# Mutating a nanobody against sporulation lipoprotein YhcN/YlaJ

The target is sporulation lipoprotein YhcN/YlaJ from *Psychrobacillus*: MKRLLILLTLTLLVTACGSVNENIKAEMHGDVEQVLTTIETSLEMDREPTSEEWETFNEYKEKYDSKLSDGELSDDERLLDTLVEGLISKVDNKQSLDSADKRLKGEIEEIRTFMEKGEY

The starting nanobody, numbered sequentially along its chain, is: QVQLQESGGGLVQAGGSLRLSCAASGRTFIILSMGWFRQAPGKEREFVATVFGFTGRTVYADFVKGRFTLSRDNAKNMVYLQMNSLKPEDTAVYYCGAEVLERGGSGWEWQEYWGQGTQVTVSS

Co-folded model of the target and the binder:
């Protein structure tokens, strides 16, 4: 049955691609991962983010500022947003951050671990 | 609200070792990172090492070259910097620094805290 297969496929995709931390919705996990991957690309290429990459960060901030204001975020999602927006701010101020690349990479792994475990 | 207390500095001969300790205390907080910076006279503060709260991974400045090892005791909110093969160039005030999340009125608040520093002097 095509509708049952679509529902099962959608459920399997959400389960397979979803966050290990049950308090973080799969949508947010994906949005955060896009931000992290974008930052990693600029770090690996030893360059500042492009204007297009900054638009990605701004779109993330606008979306999650709205969700925060509307009360749509769980406690873990609010903590995650704090970490991600803090990371974006550090990218913006990278030139004043000593050993910036190493520390930013470490923080990216922190955020991924929080999305995986959720426990502190 | 969070206090950092360093200990373990002192005077040591070149090639010697020292162990620095830093304890974080205060009301409910989550440690995001905790580590060490140093400042020699007439120089800017420079990064030495940090350990991350969630992963437990460590990051070191390039000059460390395996001579220093940062470790932590999560139960006590402490970090330790084992400093081996010390050189006169390592002479500095060593500051413990921490990034924490504190529960605020409307959510989580990021804060940065510093200790008062501990002097390390390496004589030739």

Every structure and outcome here comes from computational prediction rather than laboratory measurement.

## Round 1: F to S at position 52, G to Y at 53, F to Y at 54, V to Y at 59

In the binder's CDR2, F52 rests on target G106, E107 and E110, G53 grazes E110, F54 contacts E110, F114 and Y120, and V59 meets K102.

Predicted affinity is far lower, and the starting design remains the parent sequence. No reliable pose emerges, so the cause cannot be traced.

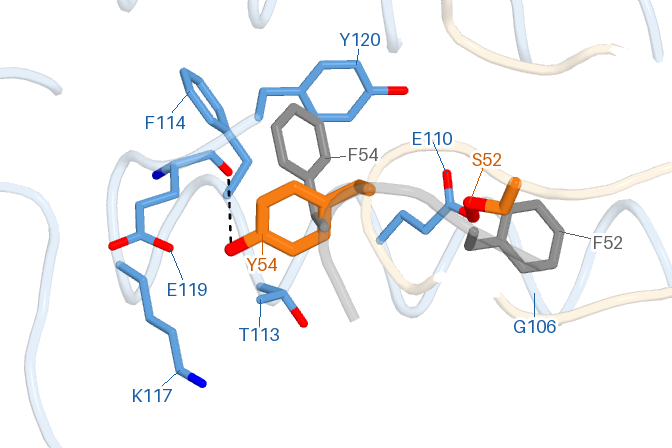
Binder positions 52 (F to S) and 54 (F to Y) near target G106, E110 and Y120, with old side chains gray, new ones orange and target residues blue. Throughout, dashed lines are the polar contacts of just the one model drawn; the description keeps to bonds found in a majority of the models.

## Round 2: R to T at position 103

Binder R103, in CDR3, forms a salt bridge with target D75, close to the like-charged R78.

The modelled interaction gets weaker, and the mutation is dropped. Threonine makes no lasting contact, suggesting that the bridge outweighs any repulsion.

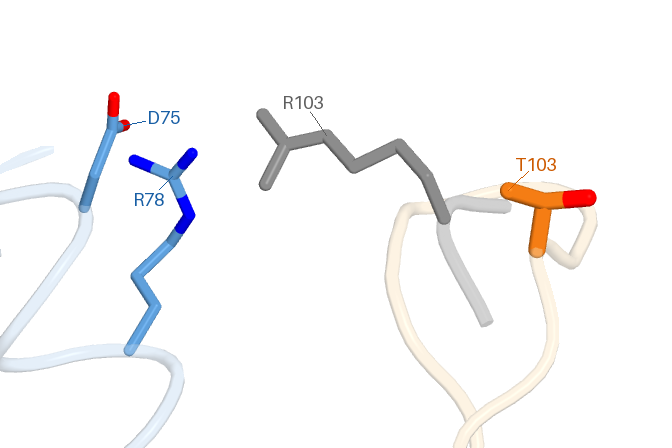
R to T at position 103, beside target D75 and R78.

## Round 3: F to P at position 52, L to M at 101

Binder F52 covers target G106, E107 and E110, while L101 in CDR3 leans on target L79.

Predicted affinity falls sharply, so the parent stays. The pose is again uncertain. As in round 1, position 52 loses its ring, a possible shared cause.

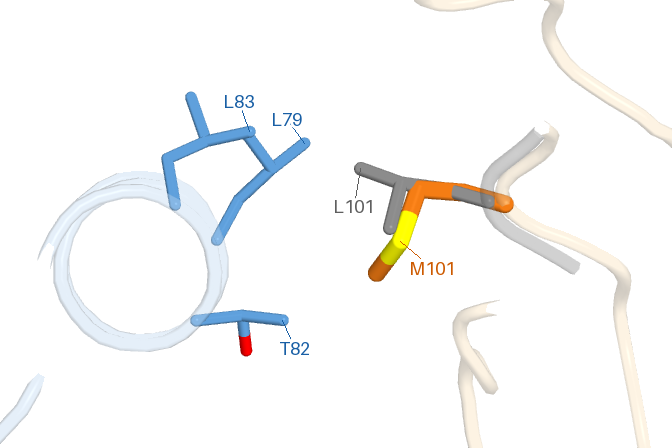
L to M at position 101, overlaid on the parent's pose near target L79, T82 and L83.

## Round 4: F to L at position 54

Binder F54 lies against target E110, F114 and Y120, its backbone hydrogen-bonded to E110.

Predicted affinity is higher, and this becomes the parent sequence. Leucine keeps those contacts and adds target T113. A smaller, branched side chain may fit this largely hydrophobic patch better.

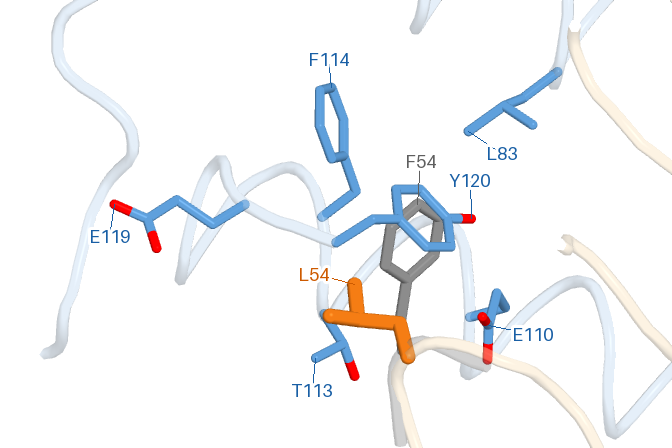
F to L at position 54, among target E110, T113, F114 and Y120.

## Round 5: L to F at position 54, R to S at 57, S to N at 106, W to F at 108

Binder L54 occupies the target's F114 patch, and R57 pairs with target E109. In CDR3, S106 brushes target R78 and W108 touches L79.

The modelled interaction weakens, and the parent stands. All the new residues except S57 gain contacts, but reversing round 4 and losing the E109 bridge may cost more.

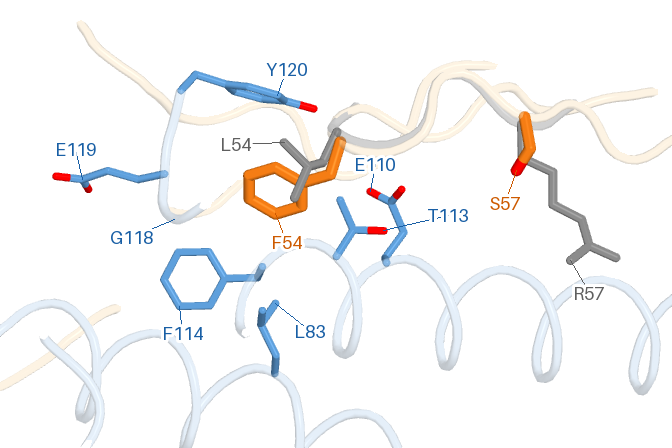
Positions 54 (L to F) and 57 (R to S), with target E110, F114 and Y120.

## Round 6: G to D at position 53, L to F at 54, T to F at 55, R to W at 57

Binder G53, L54 and T55 all hydrogen-bond to target E110 through their backbones. T55 adds a side-chain bond, and R57 pairs with target E109.

Predicted affinity is much lower, and nothing is kept. No dependable pose forms. Adding an acid and removing a base plausibly suits these glutamates poorly.

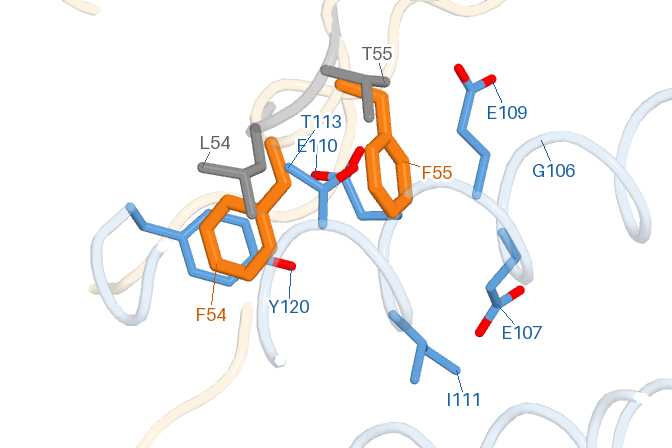
Positions 54 (L to F) and 55 (T to F), overlaid on the parent's pose near target E109, E110 and T113.

## Round 7: L to F at position 54, T to N at 55

Binder L54 contacts target F114 and Y120. T55 nestles against E109 and T113 and hydrogen-bonds to E110.

The modelled interaction gets far weaker, leaving the parent in place. F54 reaches target E119, but N55 touches only T113, and binder R57 loses its bridge. Asparagine probably cannot reproduce the hydroxyl's bonding geometry.

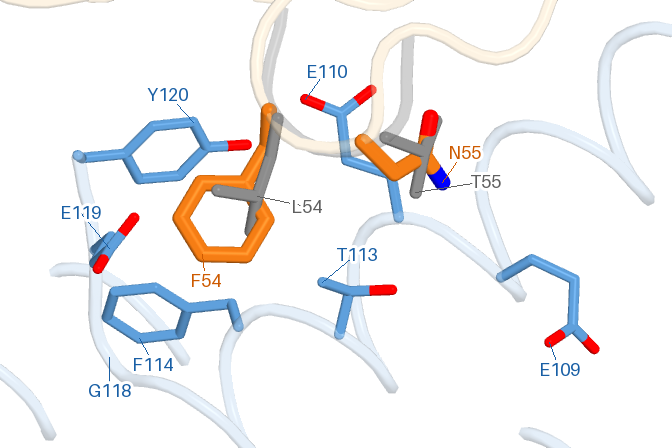
Positions 54 (L to F) and 55 (T to N), beside target E110, T113 and F114.

## Round 8: L to F at position 54, T to S at 55, R to S at 57, L to V at 101

Binder L54 and T55 grip target E110, R57 pairs with E109, and L101 rests on L79.

Predicted affinity is about the same, and the parent is retained. S55 preserves the E110 bonds, S57 hydrogen-bonds to E109, and V101 still reaches L79. New contacts between binder W108 and target D75 may offset losses elsewhere.

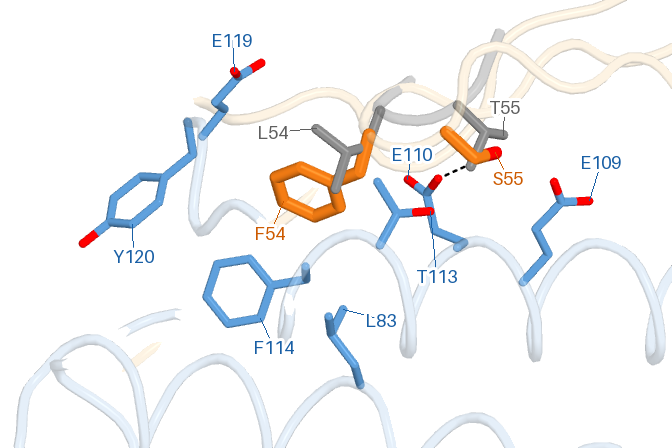
Positions 54 (L to F) and 55 (T to S), near target E109, E110 and T113.

## Round 9: F to Y at position 52, L to F at 54, G to D at 107, W to F at 108

Binder F52 and L54 flank target E110, G107 has no steady partner, and W108 touches target L79.

Predicted affinity drops steeply, and the variant is discarded. Y52 bonds to the backbone of target R103, while D107 only skims target L68 and R78. Binder R103 loses its bridge to D75, a likely contributor.

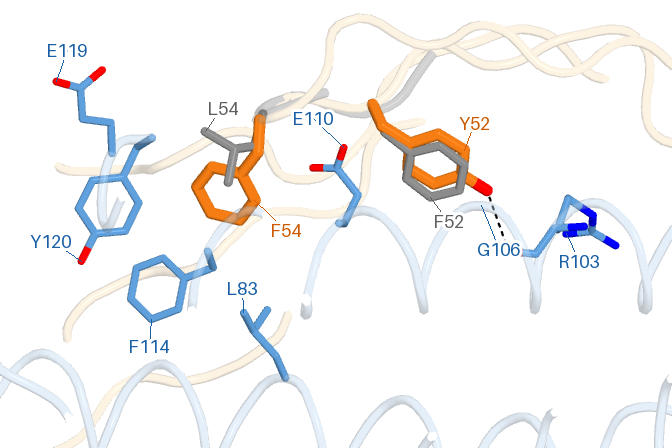
Positions 52 (F to Y) and 54 (L to F), with target R103, E110 and F114.

## Round 10: I to T at position 31, L to Y at 32

In CDR1, binder I31 grazes target Y120, and L32 contacts L83 and Y120.

The modelled interaction gets stronger, and both mutations enter the parent sequence. T31 stays peripheral. Y32 keeps L83, meets E110 and hydrogen-bonds to E107, while binder W110 gains a bond to the backbone of target T82. Tyrosine probably suits this mixed nonpolar and acidic surface, though its effect is not isolated.

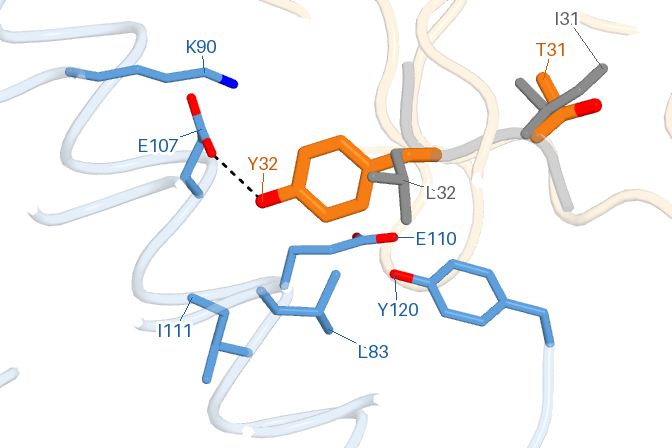
Positions 31 (I to T) and 32 (L to Y), near target L83, E107 and Y120.

## Round 11: R to W at position 103

Binder R103 still pairs with target D75, next to R78.

Predicted affinity is lower, so arginine stays. Tryptophan merely brushes R78, and binder W110 loses hold of target T82. Together with round 2, this suggests that the position needs charge more than bulk.

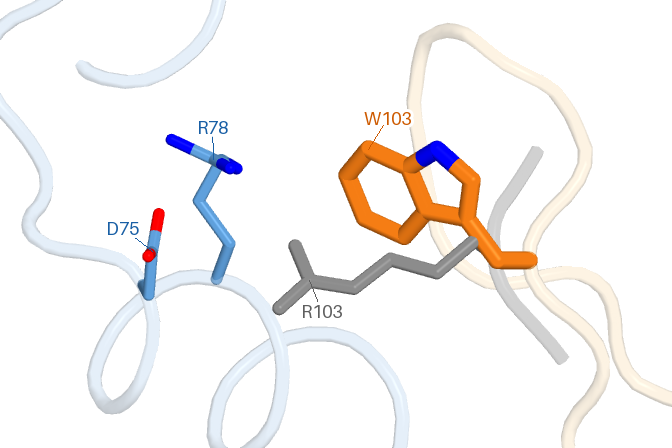
R to W at position 103, beside target D75 and R78.

## Round 12: Y to W at position 32, F to W at 52, R to L at 57, G to R at 107

Binder Y32 and F52 both contact target E107 and E110, R57 pairs with E109, and G107 lacks a partner.

The modelled interaction is essentially unchanged, and so is the parent. W32 keeps the E107 bond and adds target I111 and Y120, W52 reaches target R103, and R107 meets L68. These gains may balance the lost salt bridge at 57.

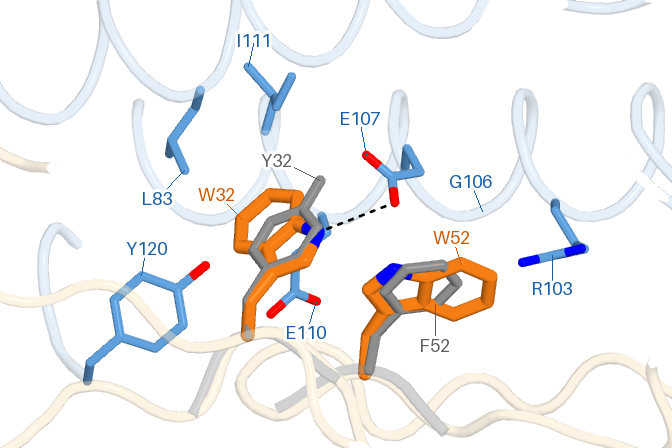
Positions 32 (Y to W) and 52 (F to W), around target E107, E110 and I111.

## Round 13: F to Y at position 52, L to F at 54, W to F at 108 and 110

Binder F52 and L54 flank target E110. W108 covers target R78, L79 and T82, while W110 touches L83 and bonds to the T82 backbone.

Predicted affinity is far lower, and the parent carries on. F110, lacking the indole NH, loses its bond, although F108 and Y52 each gain one. The contacts only partly explain so large a drop.

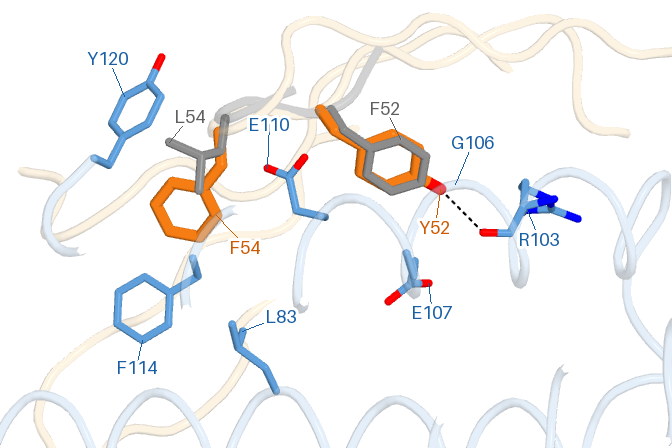
Positions 52 (F to Y) and 54 (L to F), among target R103, E110 and F114.

## Round 14: F to Y at position 52, L to F at 54

Binder F52 lies over target G106, E107 and E110, and L54 sits against F114 and Y120.

The modelled interaction gets weaker, and the pair is rejected. Y52 again bonds to the backbone of target R103, and F54 spreads to K117, G118 and E119. Round 4 suggests that F54 is the liability despite its wider reach. The milder decline than in round 13 implies that replacing the two tryptophans together is costly.

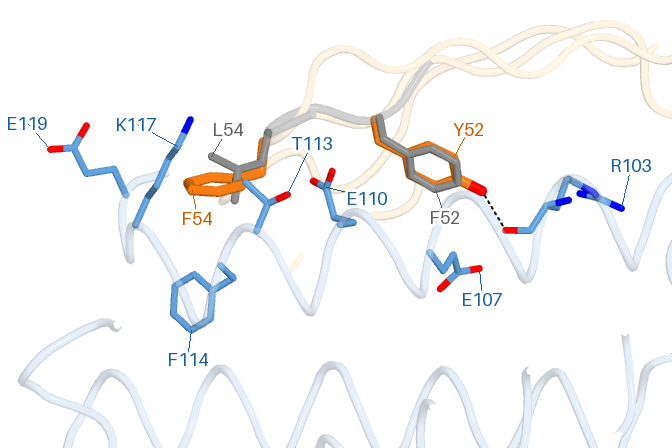
Positions 52 (F to Y) and 54 (L to F), near target R103, F114 and K117.

## Round 15: T to E at position 55

Binder T55 touches target E109 and T113 and hydrogen-bonds to E110.

Predicted affinity plunges, and threonine is retained. No credible pose remains. Glutamate probably fails because it replaces a small hydrogen-bond donor with a longer, negative side chain beside two acids.

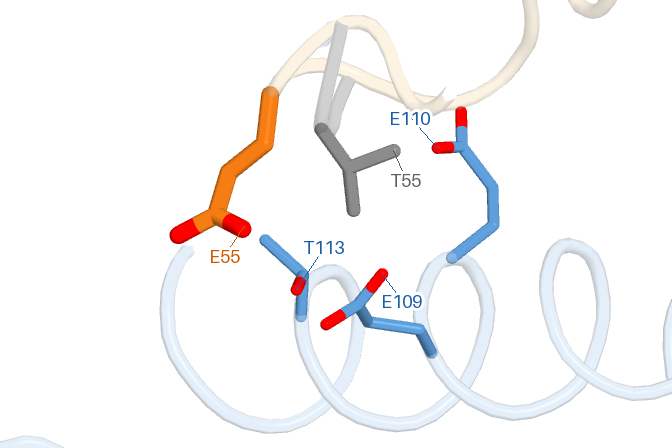
T to E at position 55, overlaid on the parent's pose beside target E109, E110 and T113.

## Round 16: I to A at position 30, F to I at 52, G to F at 53, L to D at 54

Binder I30 contacts target L79 and Y120, while F52, G53 and L54 surround E110.

The modelled interaction is much weaker, and the parent holds. With no trustworthy pose, the lost ring at 52 and the acid in a hydrophobic patch at 54 are only suspects.

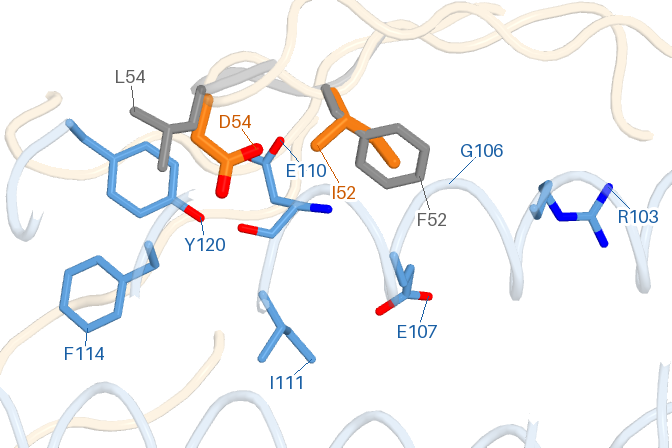
Positions 52 (F to I) and 54 (L to D), overlaid on the parent's pose near target E110, F114 and Y120.

## Round 17: L to H at position 54, E to Q at 99

Binder L54 bonds to target E110 through its backbone. E99, in CDR3, pairs with target K90 near the like-charged E107.

Predicted affinity is much lower, and neither mutation survives. H54 bonds to the backbone of target E119, and Q99 hydrogen-bonds to target K90 and R103. Binder positions 53 and 54 lose their E110 bonds and Y32 its E107 bond, probably a poor exchange.

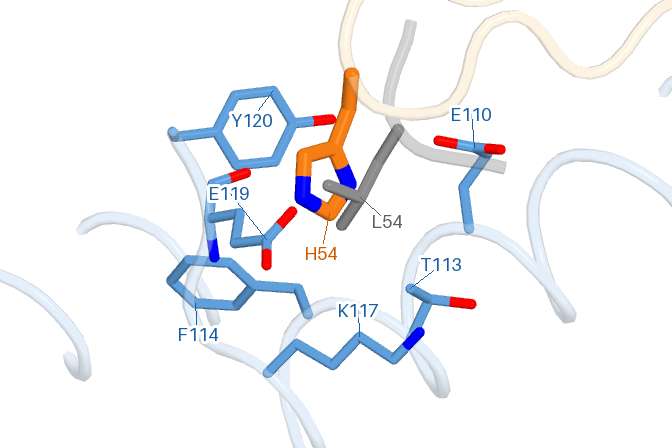
L to H at position 54, among target E110, F114 and E119.

## Round 18: F to Y at position 52, G to W at 53, T to S at 55, W to Y at 108

Binder F52 rests on target G106, E107 and E110, G53 and T55 bond to E110, and W108 covers R78, L79 and T82.

The modelled interaction gets stronger, and all four mutations are kept. W53 and S55 preserve the E110 bonds. Y52 bonds to the backbone of target R103, and Y108 to D75. The tyrosine hydroxyls plausibly add polar links while their rings maintain packing, but no single mutation can be credited.

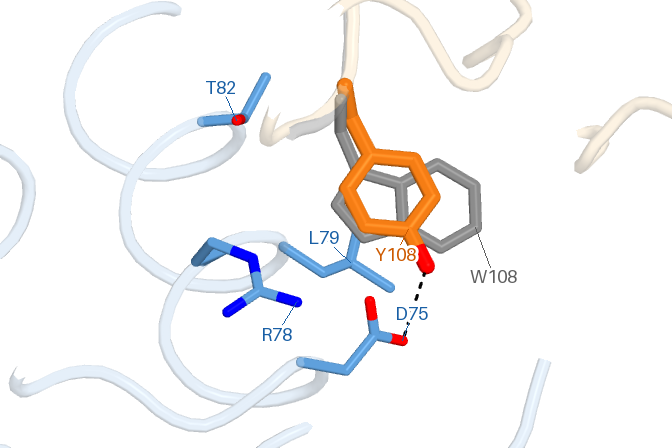
W to Y at position 108, against target D75, R78, L79 and T82.

## The resulting design

Round 18 yields the best design, with a confidently modelled interface and far higher predicted affinity than the start: QVQLQESGGGLVQAGGSLRLSCAASGRTFITYSMGWFRQAPGKEREFVATVYWLSGRTVYADFVKGRFTLSRDNAKNMVYLQMNSLKPEDTAVYYCGAEVLERGGSGYEWQEYWGQGTQVTVSS

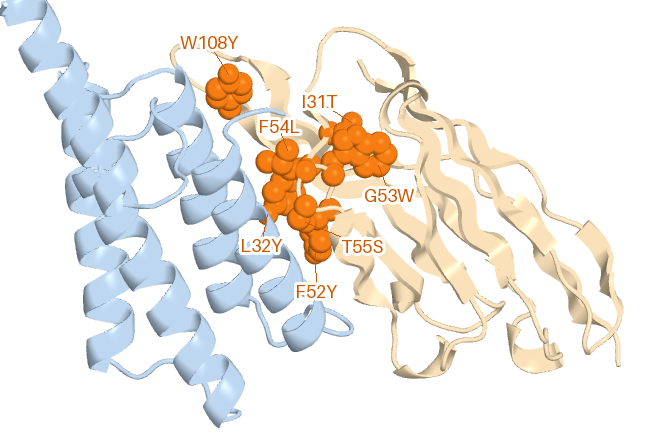
The final complex, with the target pale blue, the binder pale orange and side chains that differ from the start as orange spheres.

## What the target wants from a binder

The predictions favor a CDR2 built around target E110, with backbone bonds from binder positions 53 to 55. They prefer an aromatic ring at 52, leucine at 54 against target F114 and Y120, and a small hydroxyl side chain at 55. Position 53 can hold glycine or, in the final combination, tryptophan. Binder R57 complements target E109 but appears replaceable.

Elsewhere, they favor tyrosine or tryptophan at 32 to span target L83 and E107, and arginine at 103 for target D75. Along the helix bearing target L79 and T82, the best design uses leucine at 101, tyrosine at 108 and tryptophan at 110. It also retains binder E99 against target K90, and framework contacts from F47, Y60 and D62 to the target's D98 to R103 stretch.

The predictions argue against acids in CDR2, nonaromatic residues at 52 and removing the charge at 103, although some of this evidence comes from combined mutations. Extra contacts alone are a poor guide, especially when they come at the expense of the bonds to target E110.